Shaping a minibinder against a hydrogenase expression/formation protein

The surface this binder covered was mostly helical, with leucines, a valine and a tryptophan lying among acidic aspartates and glutamates. It belonged to a bacterial hydrogenase expression/formation protein, and the 80-residue minibinder met it with its second and third helices and the loop between them.

Target sequence: MFPELVQQLITTHHYPLLGESDVSEFINKHPYSVLFFCNDAKLFPETLDVAVILPELMSAFNGRIVPAIISRDDDMKVQRNYGFTTWPSLVFFKEGGYLGTISKVRDWDEYLDEIQTLIMSKPTTPPIKIALSQN

Starting binder: SEEEERQLAEAAAMGGPKGDALFQLFKSARRYRRLLRKFRKKLENMPKSHKYFDKLTGIFARLTAKLSETEARIAEVEAQ

Predicted structure:
Amino acid sequence: MFPELVQQLITTHHYPLLGESDVSEFINKHPYSVLFFCNDAKLFPETLDVAVILPELMSAFNGRIVPAIISRDDDMKVQRNYGFTTWPSLVFFKEGGYLGTISKVRDWDEYLDEIQTLIMSKPTTPPIKIALSQN
Amino acid sequence: SEEEERQLAEAAAMGGPKGDALFQLFKSARRYRRLLRKFRKKLENMPKSHKYFDKLTGIFARLTAKLSETEARIAEVEAQ
Repeated sequence: MFPELVQQLITTHHYPLLGESDVSEFINKHPYSVLFFCNDAKLFPETLDVAVILPELMSAFNGRIVPAIISRDDDMKVQRNYGFTTWPSLVFFKEGGYLGTISKVRDWDEYLDEIQTLIMSKPTTPPIKIALSQN
Repeated sequence: SEEEERQLAEAAAMGGPKGDALFQLFKSARRYRRLLRKFRKKLENMPKSHKYFDKLTGIFARLTAKLSETEARIAEVEAQ
């Protein structure tokens, strides 16, 4: 279960909650999108800071970046595709292509600069670790 | 803060639906206050010509309003 400040993103701000199978359709449907990876806020309490500021960041970009929350059950499965190892994380996309990841917490002006830089960038290959063989 | 710790402890000791609601509201208010304090100092020292000054001032104002709404809700629940 998500903490109240994260849950409000879903219930009050109507951010979609995505499982692994939903991600491809979502990121390809929107010109710009961002996925919010919360993990366990007891282990990563900075998740609450991101949950507070995220709607304001989206408003600062005039709704051009469509946000979604990754389900707790699928967080680790989806995380593997983008190679980050810290939470919270915001993963940004342009027309289905990976732009970059902002992990942990930034000052508010740093968020605006980093997000602006990402949305002006070309999509790139995420840093993906190759899974070990399972035998 | 010391007052915030006291509020959380009192709500936890109260328990039940009212205590649980107050605990969540006090946690949210504490989070808003911490974030607003951190950034208020940065805004006070930021040149008004900064490219993000207006956006950041707007964000600060809206989060301040969220804190006020949370504080009003706390007062409502306490009066029940």

Every structure and outcome here came from computation, and no binding was measured. Each design made a single change to the running best and was ranked against it.

The first design, R62H in the binder's third helix, was computed to be neutral. The arginine had rested against target E56 and formed a salt bridge with it. Histidine stayed against that glutamate and made a hydrogen bond instead, apparently a fair substitute. The starting design remained the running best.

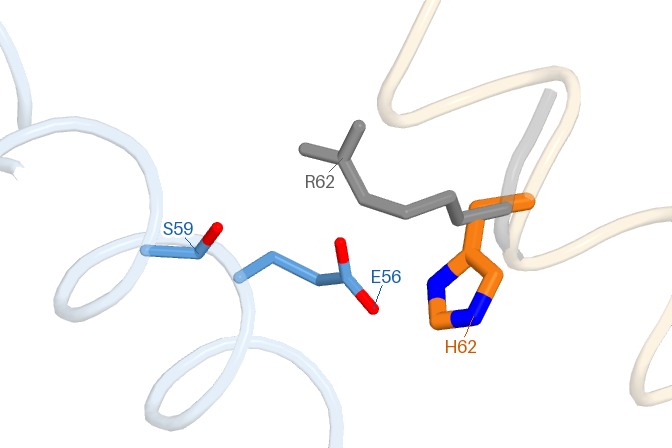
R62H beside target E56 and S59, with the old side chain gray, the new one orange and target residues blue. Each close-up shows one of several predicted models, with close polar atoms joined by dashes; a bond that most other predictions lack is treated as absent in the text.

Y52L, near the start of the third helix, was computed to be strongly unfavorable. The tyrosine had lain against target L112 and D113 and hydrogen bonded to D113. Leucine is shorter and has no hydroxyl to offer an aspartate. The variant could not be placed reliably on the target, so blaming those losses is an inference.

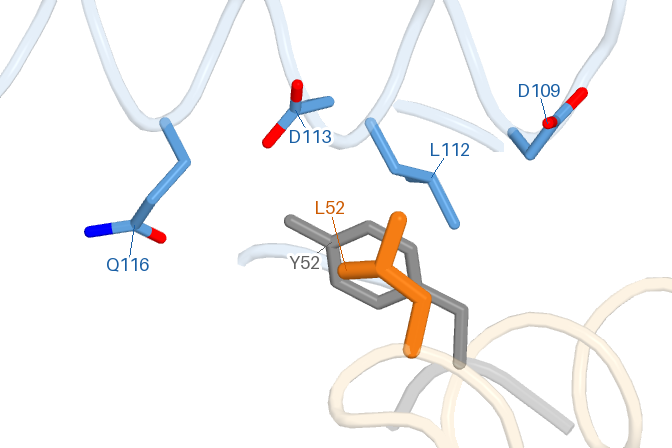
Y52L with target D109, L112, D113 and Q116.

In the second helix, L35R was also computed to be highly unfavorable. The leucine had sat against target D49 and V52, and with arginine there was no dependable bound arrangement to inspect. A nearby aspartate might seem to invite a positive charge, but a long, charged side chain probably fitted poorly in this partly hydrophobic spot.

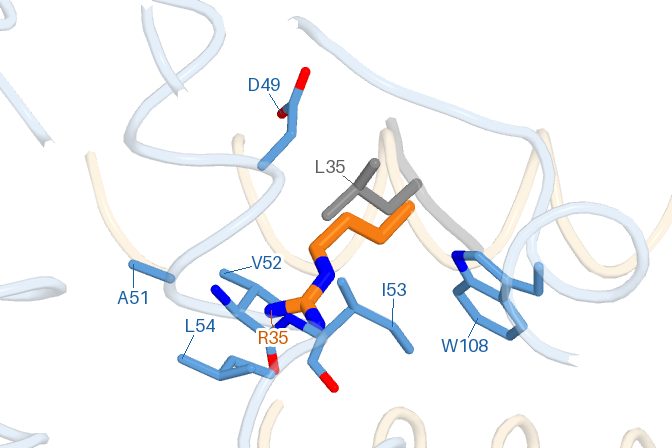
L35R laid onto the earlier design's pose, with target D49, A51, V52, I53, L54 and W108.

Y52I was computed to be unfavorable by a wide margin, and tyrosine stayed. Again the binder's position was too uncertain to read new contacts. With two aliphatic replacements faring badly, hydrophobicity alone seemed insufficient beside target L112 and D113, though neither separated the value of the ring from that of its hydroxyl.

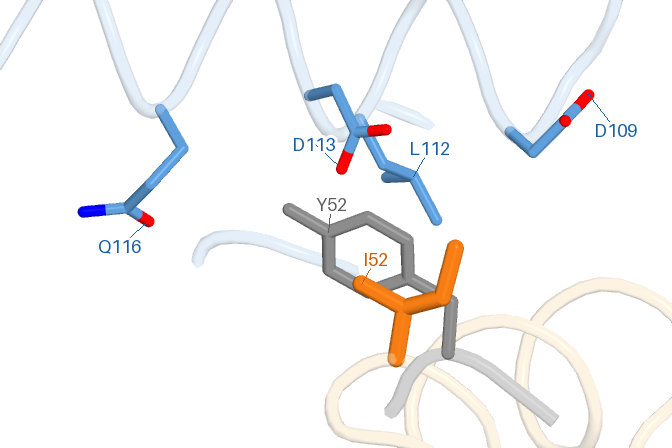
Y52I near target D109, L112, D113 and Q116.

R62K made no appreciable computed difference and was set aside. Lysine kept contact with target E56 but lost the salt bridge, forming a hydrogen bond to target S59. Elsewhere, binder M46 came up against target D109. Position 62 evidently tolerated more than one way of making a polar contact.

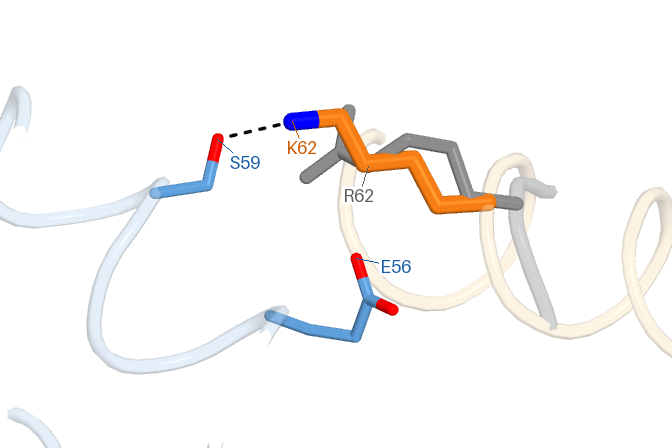
R62K beside target E56 and S59.

K55I, in the third helix, was computed to be favorable and became the running best. The lysine had hydrogen bonded to the backbone of target A60, whereas isoleucine only grazed A60 and L112. Binder L63 also lost contact with target E56. A nonpolar side chain may have suited the alanine and leucine better, but such slight contacts did not explain the gain.

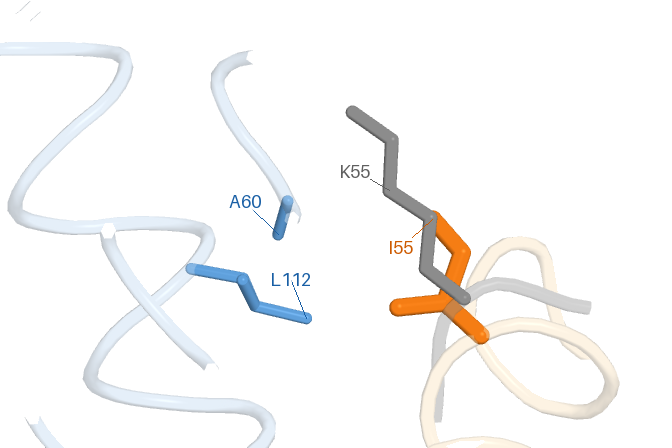
K55I with target A60 and L112.

On that background, H50F in the connecting loop was computed to be neutral and was not kept. Histidine had made no consistent contact with the target. Phenylalanine reached target D109, while binder L63 lost touch with target V52. A nonpolar ring has little to offer a carboxylate, which may be why the added contact brought no benefit.

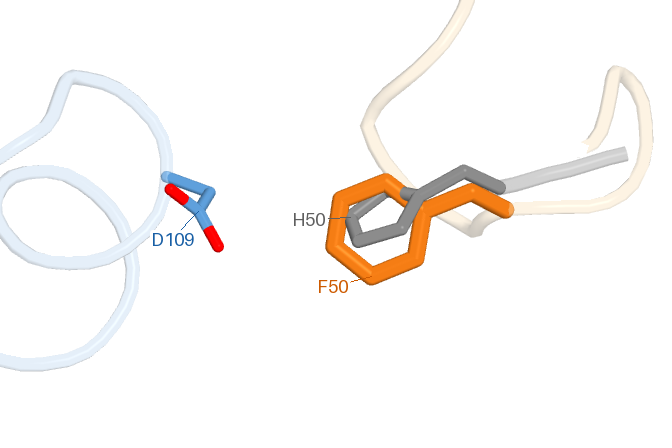
H50F next to target D109.

With Q24H, in the second helix, the computed ranking hardly moved. Glutamine and histidine each just brushed target E4, so exchanging one polar residue for another at the edge of the interface altered little. Glutamine stayed.

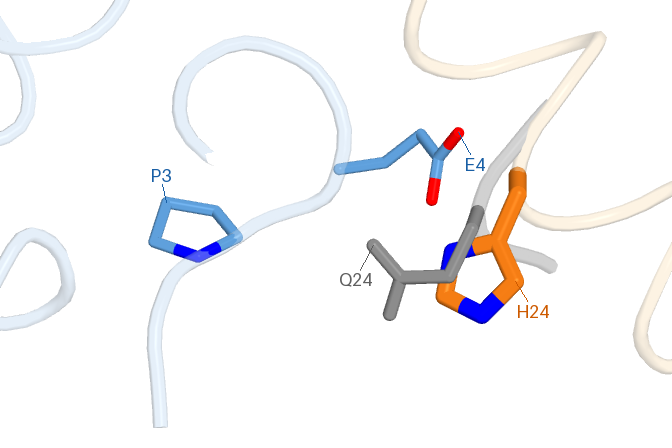
Q24H near target P3 and E4.

K27Q, a turn further along that helix, was computed to be favorable and was carried forward with K55I. Lysine had no steady partner, and glutamine made only glancing contact with target L48. Binder K42 settled against target D109, while binder L56 lost contact with target D109 and L112, and binder L63 with target V52. These mixed shifts gave no clear reason for the improvement.

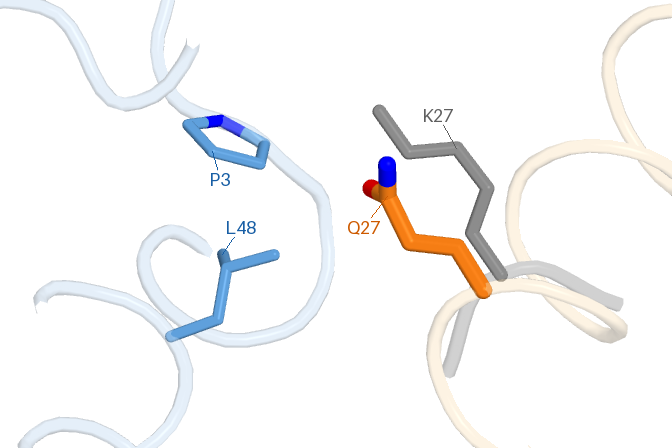
K27Q with target P3 and L48.

Also in the second helix, F39L was computed to be favorable, and it joined the running best. Both phenylalanine and leucine leaned on target W108. Elsewhere, binder R34 gained a salt bridge to target D49, and binder Y32 lost a contact with target L5. The smaller leucine may have let the helix sit more comfortably while still covering the tryptophan, which did not need an aromatic partner here.

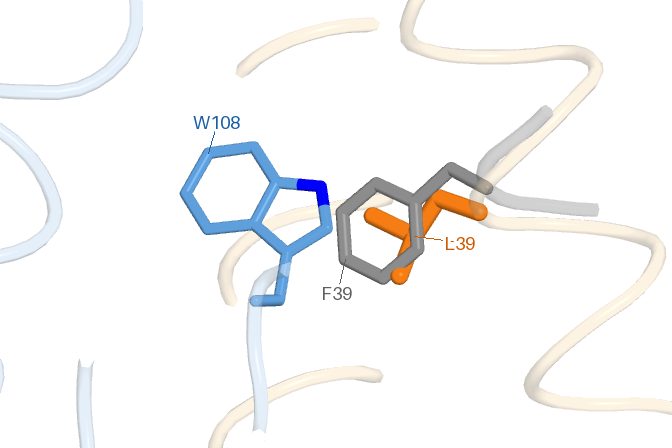
F39L beside target W108.

L35V came out as computationally neutral, so leucine was retained. In this comparison leucine touched target V52, and valine touched both V52 and W108. Binder Y32 regained target L5, and binder L63 regained target V52 and E56, yet the extra contacts did not lift the ranking. Taken with L35R, this suggested that position 35 could vary somewhat in size if it stayed nonpolar.

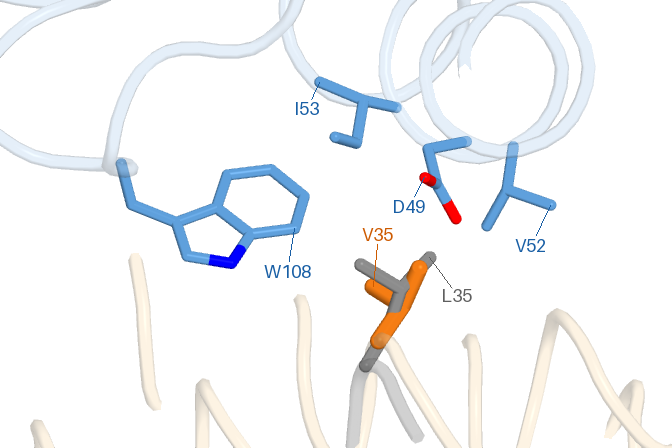
L35V among target D49, V52, I53 and W108.

R62M was computed to be unfavorable and was dropped. Methionine lay against target E56 but could not replace the arginine's salt bridge. Further away, binder Q24 lost its contact and backbone hydrogen bond with target E4, and binder Q27 lost target L48. Histidine and lysine, tolerated on the starting background, had each made a hydrogen bond, so the missing polar group was a plausible cause.

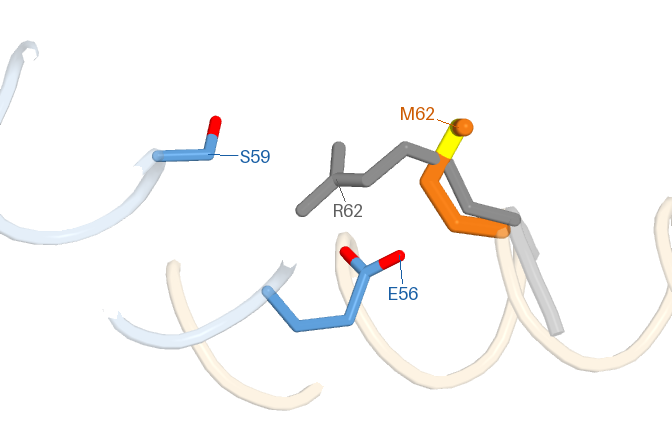
R62M beside target E56 and S59.

Back in the second helix, R31V was computed to be favorable and gave a new running best. Arginine had touched target L5, L48 and D49, with a salt bridge to D49 and a hydrogen bond to the backbone of target P45. Valine gave up both polar bonds, kept the packing and added target V52. A compact hydrophobic residue probably matched this leucine and valine patch better, since partly burying a charge carries a cost that a salt bridge does not always repay.

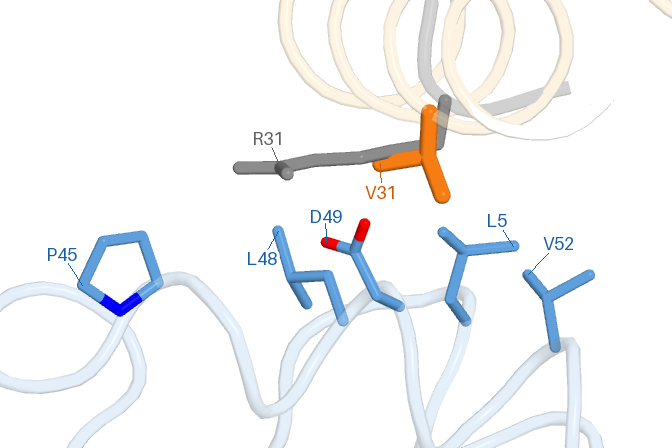
R31V among target L5, P45, L48, D49 and V52.

The loop change S49A was computed to be neither favorable nor unfavorable, and serine stayed. Neither side chain made lasting contact with the target. Binder Y52 gained a hydrogen bond to the backbone of target D113, with no evident benefit.

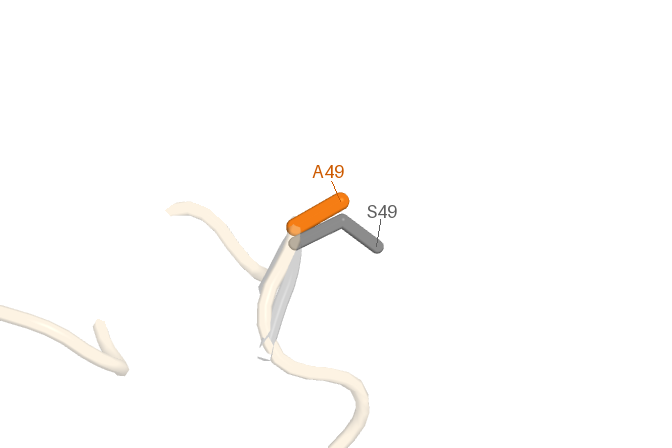
S49A in the binder, with no target residue close enough to be drawn.

Q27V left the computed outcome about the same and was not adopted. In the running best, glutamine now rested against target L48, which the shorter valine only skimmed. The glutamine's amide appeared to be dispensable.

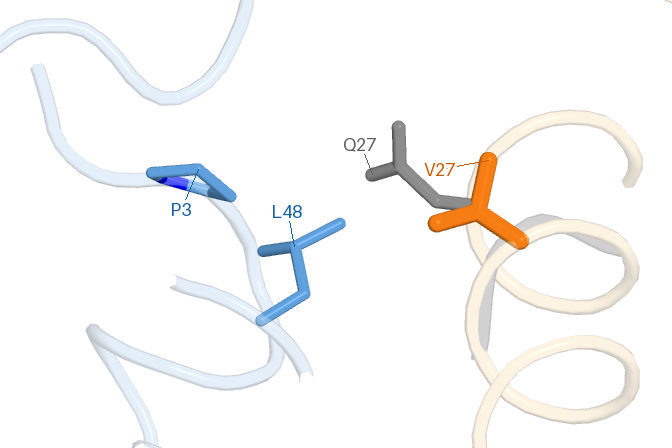
Q27V with target P3 and L48.

Q27L was likewise computed to be neutral, leaving glutamine in place. Leucine held no steady contact with the target, so even touching L48 seemed optional. Since glutamine, valine and leucine ranked alike, the earlier gain from K27Q may have come mainly from removing the lysine.

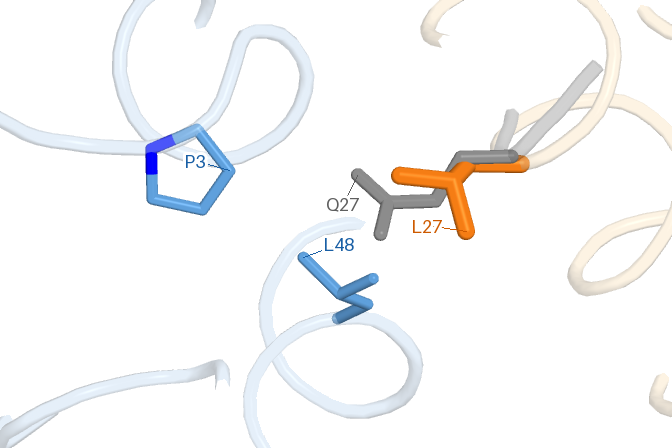
Q27L near target P3 and L48.

The best design overall combined K55I, K27Q, F39L and R31V. It was computed to be far more favorable than the start, and its interface was predicted with confidence.

Final binder: SEEEERQLAEAAAMGGPKGDALFQLFQSARVYRRLLRKLRKKLENMPKSHKYFDILTGIFARLTAKLSETEARIAEVEAQ

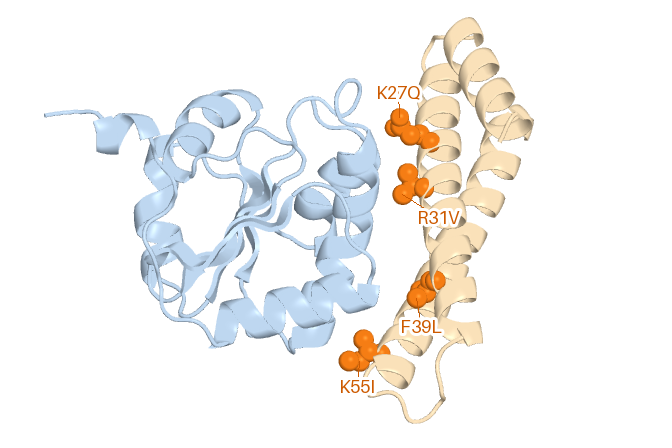
The final complex, with the target pale blue, the binder pale orange and the side chains changed by K27Q, R31V, F39L and K55I as orange spheres.

For this target, the predictions favored a hydrophobic center built from modestly sized side chains. Valine at binder position 31 and leucine or valine at 35 covered the patch around target V52, with V31 also reaching target L5 and L48. Leucine was preferred to phenylalanine at binder position 39, where it joined L56, I59 and L63 around target W108.

Around that center, the predictions favored polar partners for the target's acidic residues. Binder position 52 did best as tyrosine, against target L112 and D113, and position 62 as arginine, lysine or histidine beside target E56. Binder R34, K42 and K51 formed modelled salt bridges with target D49, D109 and D113, respectively, though no change tested them. The choices to avoid were arginine at 35 and leucine or isoleucine at 52, followed by methionine at 62. Positive charge did not help everywhere on this acidic surface, and predicted binding improved when it gave way to glutamine at binder position 27, valine at 31 and isoleucine at 55.